# Designing a minibinder for a helix-turn-helix protein

The target is a helix-turn-helix DNA binding domain protein, or possibly one domain of it.

Target sequence: MMIDPQTRSLTDAGFNLADKIDEWLDGHAGLHAPSTIARGVKANTVEVWQVLQWLEREVMVDADGNGRLRKYGARMSHCYAR

Starting binder, 86 residues: QLEEILREADARIREAVAALDDEDARIAEGAGSLEDFLFFLFKSKSGPARELSRFAHEEAGKLSPEEREELEAFVKERFLRILRRR

Predicted starting complex, target first:
Amino acid sequence: MMIDPQTRSLTDAGFNLADKIDEWLDGHAGLHAPSTIARGVKANTVEVWQVLQWLEREVMVDADGNGRLRKYGARMSHCYAR
Amino acid sequence: QLEEILREADARIREAVAALDDEDARIAEGAGSLEDFLFFLFKSKSGPARELSRFAHEEAGKLSPEEREELEAFVKERFLRILRRR
Repeated sequence: MMIDPQTRSLTDAGFNLADKIDEWLDGHAGLHAPSTIARGVKANTVEVWQVLQWLEREVMVDADGNGRLRKYGARMSHCYAR
Repeated sequence: QLEEILREADARIREAVAALDDEDARIAEGAGSLEDFLFFLFKSKSGPARELSRFAHEEAGKLSPEEREELEAFVKERFLRILRRR
């Protein structure tokens, strides 16, 4: 289980997957479908999608697109560009 | 309760600041918003900074929206204050 339904926060497994997703996105420019990311990190697509939704809510990734077409990528922050 | 969470956050903040190298310190000080600061903590390769990020997100999930904002603001403000004094 990646998301704790009571707190709506990541479980330990969820945080571990989030780290893998974050690392993968940093190495692959642009926006990617959850299935593409799941293949890249060798994880279940539904679980990756759940963690991506958490990352988006916490503003840790960029996202664009509607519904099933929503794609995710590394967030750019101006503090790192300095 | 929020007061106890803030007390534990303070201890974790001190550990996280003590572990930062100069580049991370520069990045942290360059975060102009709470959102950018929380992103910095999440992305950090420092163990204590990552633990602080995990703690803050876990405790925020237990709090009302107002208490969550107070926790997150406390973490940013306290972190930067301690960082400037090291």

The target's site combines an acidic stretch (D12, D19, D22, D26), nonpolar side chains (F15, W54, L55, M60) and the segment from R75 to R82. All structures and outcomes here are model predictions, untested by experiment. Each variant mutates the binder and is compared with the parent sequence, the best design so far.

## 1. Positions 43 and 54

Problem: What happens with K43→G and R54→I together?

Solution: By the model, this variant is less likely to bind. In the parent, K43 forms salt bridges with target D22 and D26, while R54 pairs with target D12 and lies against F15. Neither replacement carries a charge, and no reliable complex is predicted. Either mutation could be responsible.

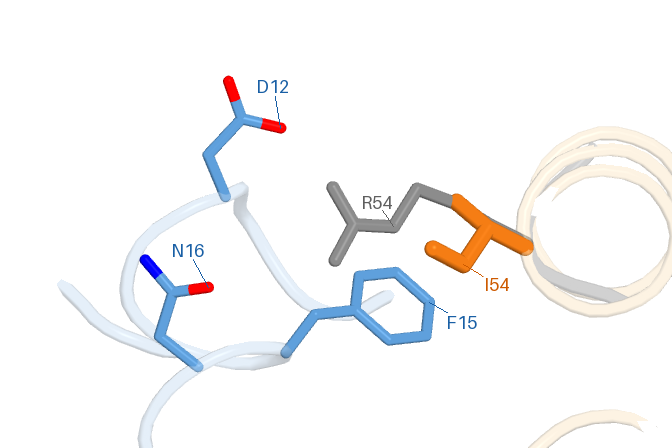
R54→I laid onto the parent's pose near target D12, F15 and N16, with the old side chain gray, the new one orange and target residues blue. In every panel, a dashed line is a polar contact in that particular model; only those that persist from model to model count as bonds in the text.

## 2. Position 31

Problem: How does A31→E fare?

Solution: Predicted binding becomes less likely. A31, in a loop, rests against target C79, and with glutamate the model cannot place the binder confidently. A longer, charged side chain may fit this spot poorly.

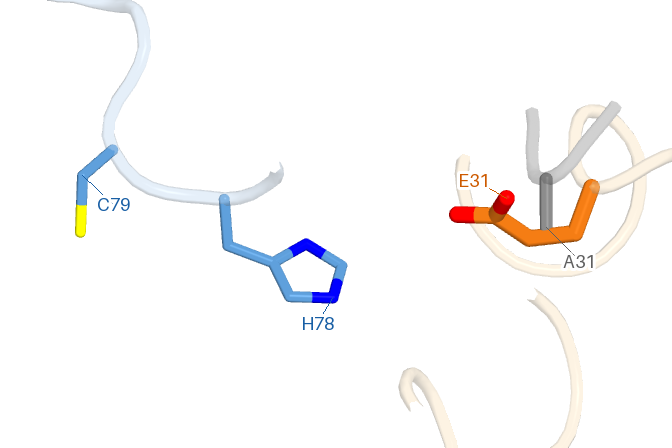
A31→E beside target H78 and C79.

## 3. Positions 50 and 54

Problem: What about R50→Y with R54→N?

Solution: The model rates binding less likely. These helix 4 arginines pair with target D19 and D12, respectively, and without them the pose is uncertain. Lost charge pairing is a plausible cause, though the mutations cannot be judged separately.

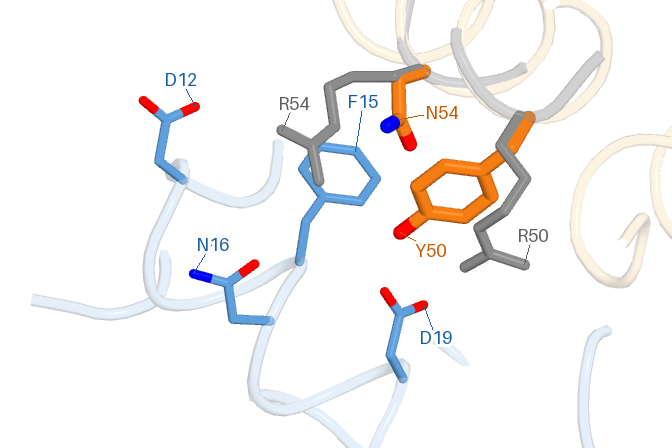
R54→N and R50→Y laid onto the parent's pose near target D12, F15, N16 and D19.

## 4. Position 50

Problem: What does R50→K do alone?

Solution: The variant is more likely to bind, by the model, and becomes the parent sequence. Lysine keeps the salt bridge to target D19. Elsewhere, binder K43 gains contact with target Y80, and binder D36 loses its hydrogen bond to target S77. These shifts do not clearly explain the gain.

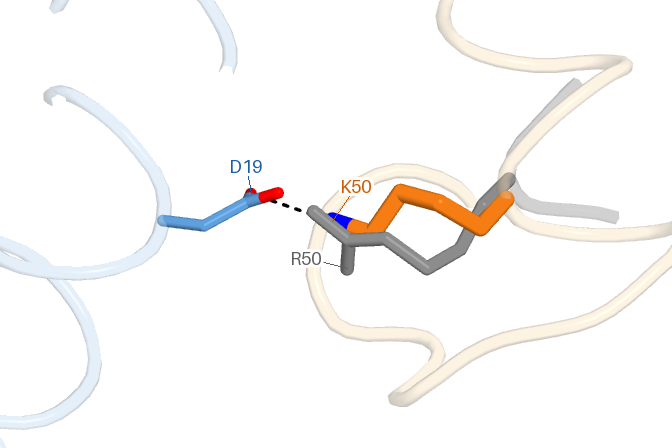
R50→K beside target D19.

## 5. Positions 31 and 43

Problem: How do A31→T and K43→R perform together?

Solution: Binding is predicted to be more likely, so both carry forward. T31 still rests on target C79. R43 keeps the salt bridges to target D22 and D26 but drops lysine's contact with Y80. The contacts reveal neither the reason nor which mutation helps.

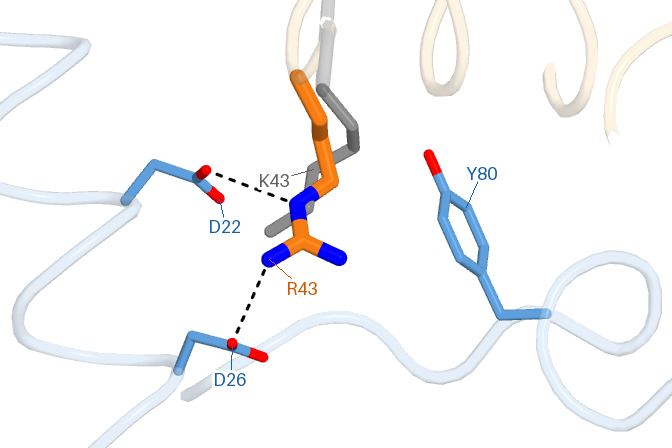
K43→R near target D22, D26 and Y80.

## 6. Position 54

Problem: What follows from R54→E?

Solution: By the model, binding is far less likely. In the current parent, R54 lies against target F15, hydrogen-bonds to N16 and pairs with D19. Glutamate yields no dependable pose, probably because it brings negative charge to an acidic surface.

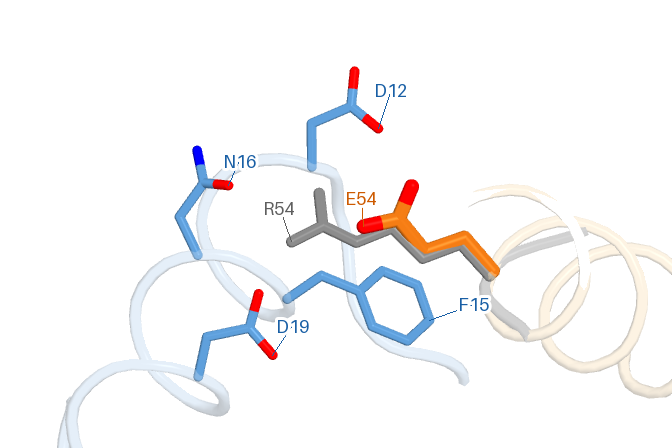
R54→E laid onto the parent's pose near target D12, F15, N16 and D19.

## 7. Position 40

Problem: Does F40→M matter?

Solution: It leaves the binder less likely to bind in the model. Both side chains only graze target Y80, so the contacts offer no explanation.

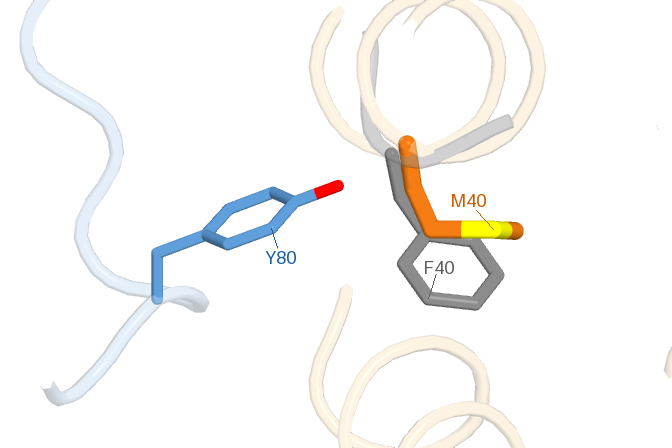
F40→M near target Y80.

## 8. Positions 27 and 54

Problem: What comes of I27→Y with R54→Y?

Solution: The pair makes predicted binding far less likely. In the parent, I27 sits against target C79 and Y80, and R54 bridges to target D19. The variant has no trustworthy pose. Losing R54 might suffice, so we learn little about position 27.

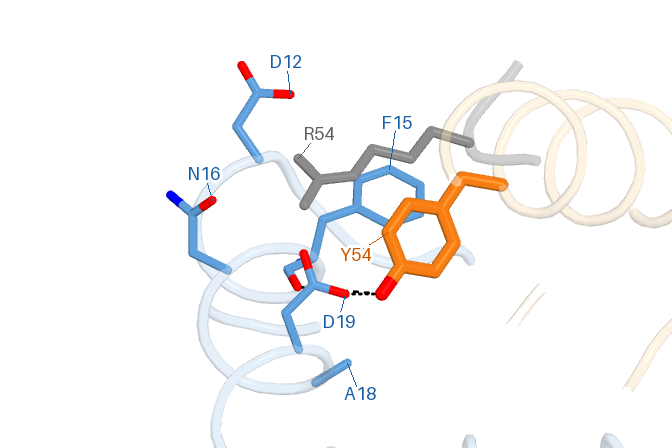
R54→Y near target D12, F15, N16, A18 and D19.

## 9. Positions 26 and 42

Problem: And R26→Y with F42→H?

Solution: The model finds this variant far less likely to bind. R26 only brushes target R82, whereas F42, on helix 3, nestles against target A18, D22, L55 and M60. No convincing complex emerges. Polar histidine may suit that largely nonpolar patch poorly, but its effect is not isolated.

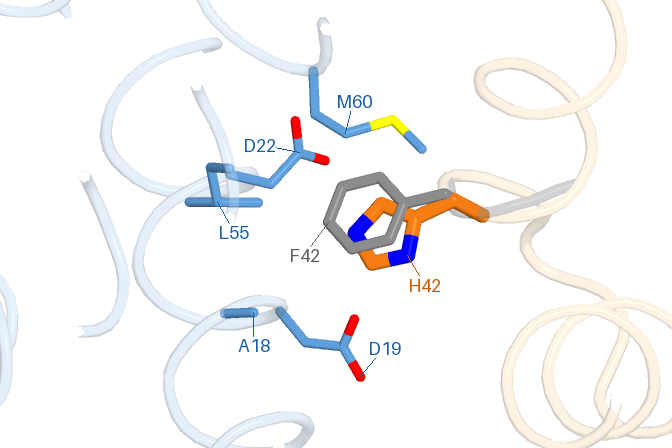
F42→H laid onto the parent's pose near target A18, D19, D22, L55 and M60.

## 10. Position 54

Problem: What is the effect of R54→F?

Solution: Binding is far less likely, by the model. A ring could in principle stack on target F15, but it cannot replace arginine's bonds to N16 and D19, and the pose becomes unreliable. Every replacement so far removes the positive charge, suggesting that this position needs it.

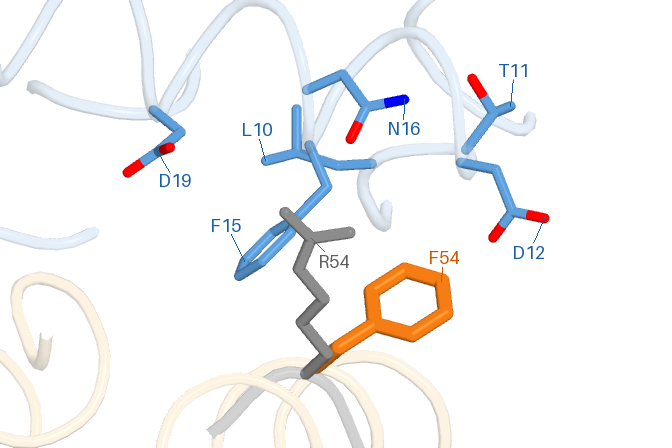
R54→F near target L10, T11, D12, F15, N16 and D19.

## 11. Positions 42 and 58

Problem: How does F42→R with E58→R turn out?

Solution: The variant is predicted to be less likely to bind. R42 forms salt bridges with target D19 and D22 and touches W54 and M60, but loses phenylalanine's contacts with A18 and L55. R58 turns a like-charge encounter with target D12 into a salt bridge, while losing contact with F15. The new charge pairs may not repay the lost packing.

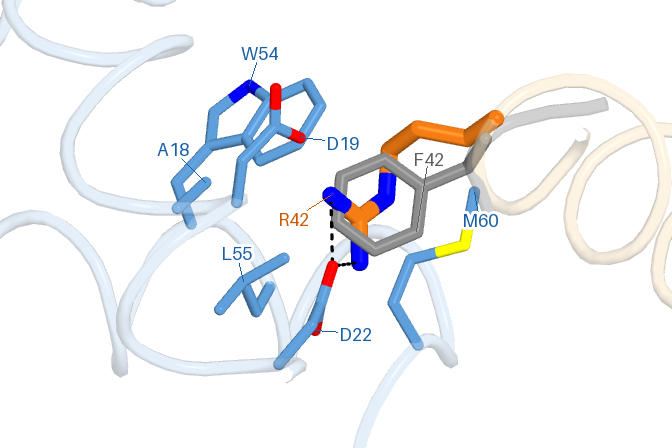
F42→R among target A18, D19, D22, W54, L55 and M60.

## 12. Position 58

Problem: What changes with E58→Q?

Solution: The model judges binding more likely, and this becomes the parent sequence. Binder E58 lies against target F15, close to the negatively charged D12. Glutamine, similar in shape but neutral, keeps the packing and presumably relieves the repulsion.

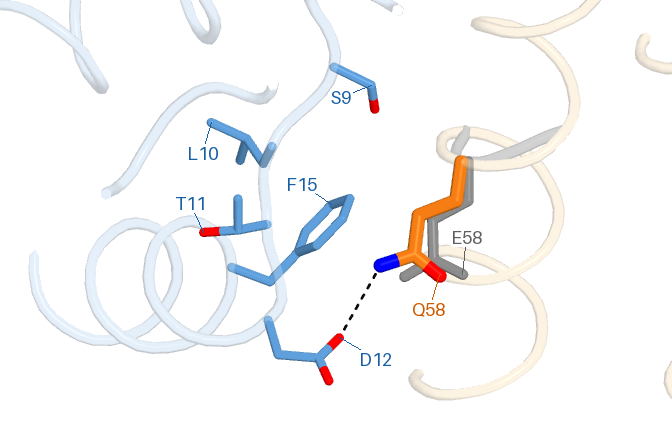
E58→Q near target S9, L10, T11, D12 and F15.

## 13. Position 43

Problem: Where does R43→N lead?

Solution: To a design far less likely to bind, by the model. Asparagine loses the salt bridges to target D22 and D26 and scarcely reaches D22. Binder T31 and F39 also lose contact with target C79 and Y80, respectively, and R54 loses its bridge to target D19. A long, positive side chain here seems to steady the wider interface.

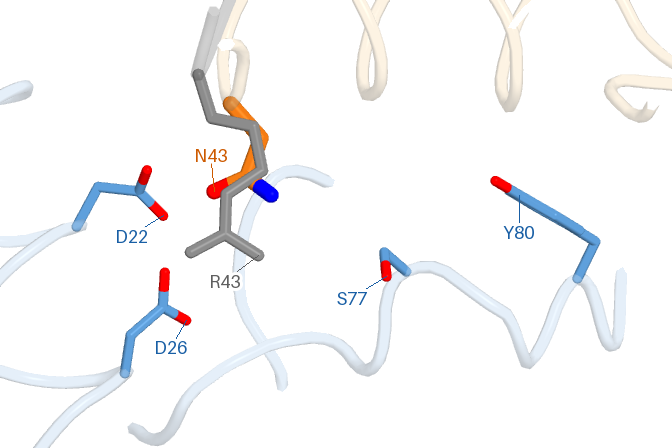
R43→N near target D22, D26, S77 and Y80.

## 14. Position 42

Problem: How does F42→M compare?

Solution: Modelled binding is less likely. Methionine keeps target L55 and M60 but trades A18 and D22 for F15 and W54. Binder Q58 gains a hydrogen bond to the backbone of target L10, while K50 stops packing against target D19. Phenylalanine's rigid, nonpolar ring appears to fit better than any alternative tried.

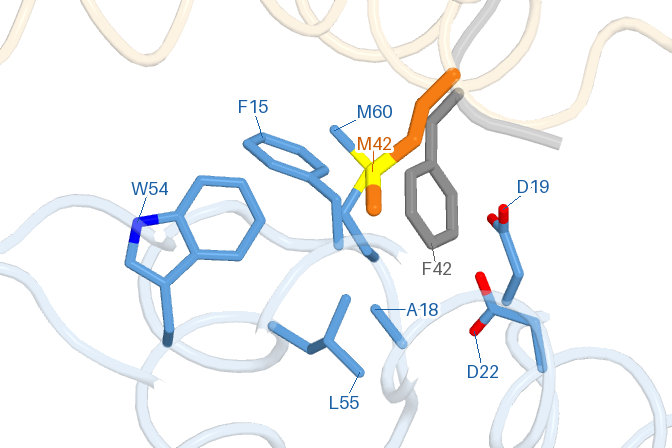
F42→M among target F15, A18, D19, D22, W54, L55 and M60.

## 15. Position 57

Problem: What does H57→F bring?

Solution: By the model, the variant is more likely to bind, so it becomes the parent sequence. Phenylalanine keeps histidine's backbone hydrogen bond to target S9 and its packing with F15 and W54, and also reaches target E58 and M60. Binder Q58 gains a bond to the backbone of target L10, while K50 loses packing against target D19. Fuller coverage of the nonpolar patch probably explains the gain.

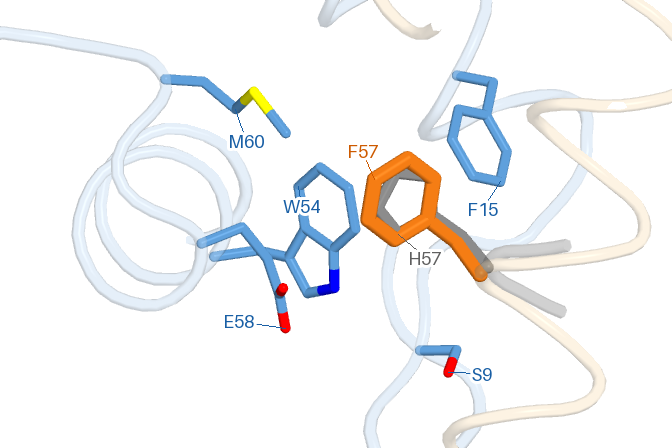
H57→F among target S9, F15, W54, E58 and M60.

## 16. Position 1

Problem: What about Q1→M?

Solution: The variant is about as likely to bind, by the model, and the parent stays. Neither residue makes lasting contact with the target.

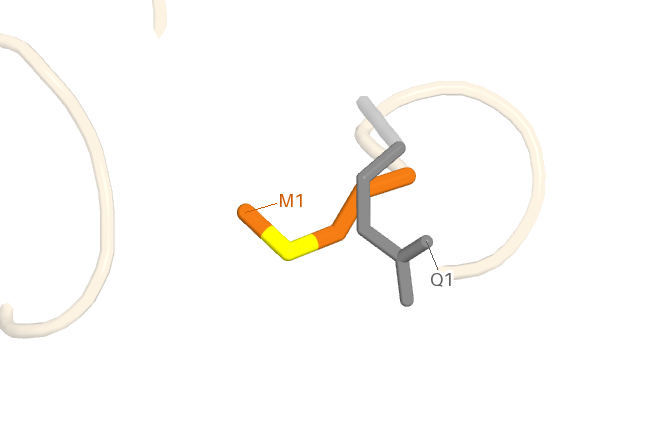
Q1→M, with no target residue close enough to draw.

## 17. Positions 30 and 81

Problem: What results from G30→R with R81→E?

Solution: Predicted binding is more likely, and both mutations are kept. G30, on helix 2, hardly touches target C79, whereas arginine lies against it and hydrogen-bonds to the backbone of target A81. Binder position 81 has no stable target contact in either form. R30 is the more visible explanation, but neither mutation is tested alone.

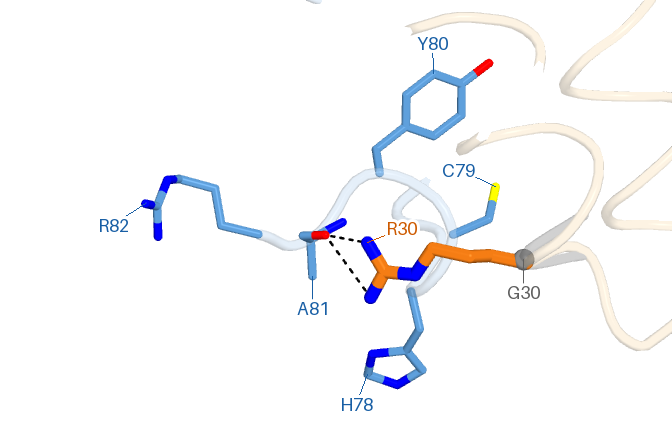
G30→R near target H78, C79, Y80, A81 and R82.

## 18. Positions 30 and 39

Problem: How do R30→M and F39→V fare together?

Solution: The model makes binding far less likely. M30 loses arginine's contacts with target C79 and A81. The smaller V39 keeps target M60 and R75 but not S77 or Y80. Binder F42 gains target F15, yet I27, E35 and D36 lose links to target Y80, R75 and S77, respectively. This side of the interface appears to loosen, through either mutation or both.

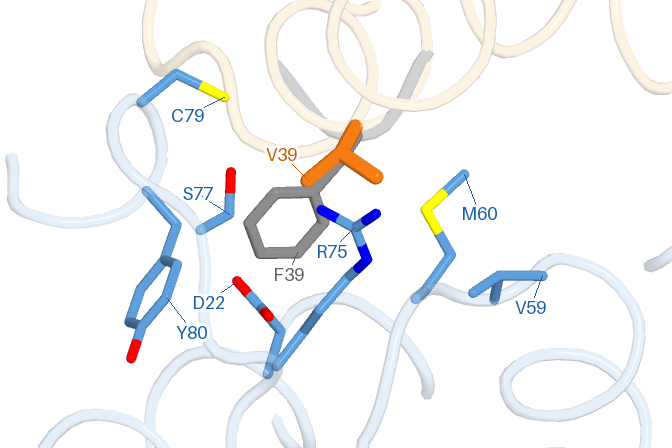
F39→V near target D22, V59, M60, R75, S77, C79 and Y80.

## 19. Position 61

Problem: What happens with G61→L?

Solution: Binding becomes far less likely, by the model. Glycine sits lightly beside target T7 and S9. Leucine presses against S9, and binder R43 gains target Y80, but binder F57 and Q58 lose their hydrogen bonds to target S9 and L10. The added bulk probably holds helix 4 away from this loop.

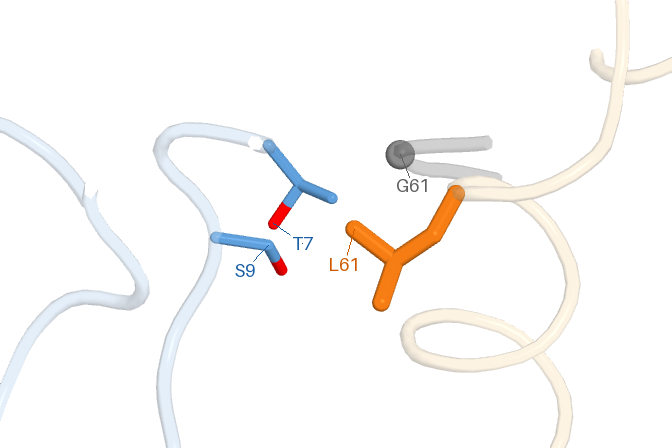
G61→L beside target T7 and S9.

## What this target wants

The best design is variant 17, carrying G30→R, A31→T, K43→R, R50→K, H57→F, E58→Q and R81→E. Its interface is confidently modelled, and it is predicted to be far more likely to bind than the starting design.

Final sequence: QLEEILREADARIREAVAALDDEDARIAERTGSLEDFLFFLFRSKSGPAKELSRFAFQEAGKLSPEEREELEAFVKERFLEILRRR

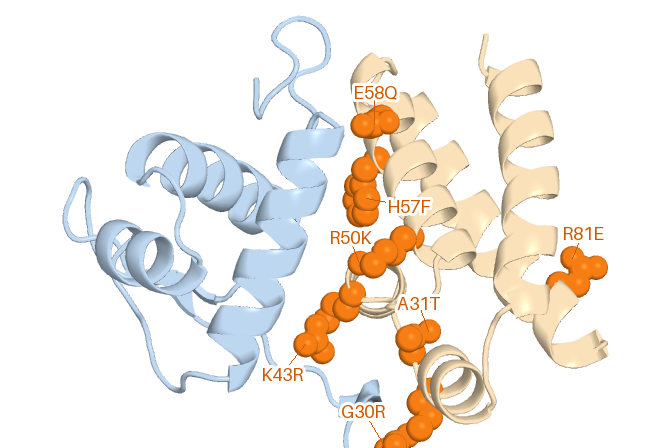
The final complex, with the target pale blue, the binder pale orange and side chains that differ from the start as orange spheres.

The predictions favor long, positive side chains facing the target's acidic stretch: binder R43 toward D22 and D26, and binder K50 and R54 toward D19. Neutral glutamine suits binder position 58, beside target D12. Phenylalanines at binder positions 39, 42 and 57 surround target M60 and cover its nonpolar neighbors. Binder I27, R30 and T31 meet the target around C79, while E35 and D36 engage target R75, although their individual contributions remain untested.

The predictions disfavor removing the positive charge at binder positions 43 or 54, placing glutamate at 31, 54 or 58, replacing the rings at 40 or 42, and adding bulk at 61, where glycine seems to let the target's loop come close.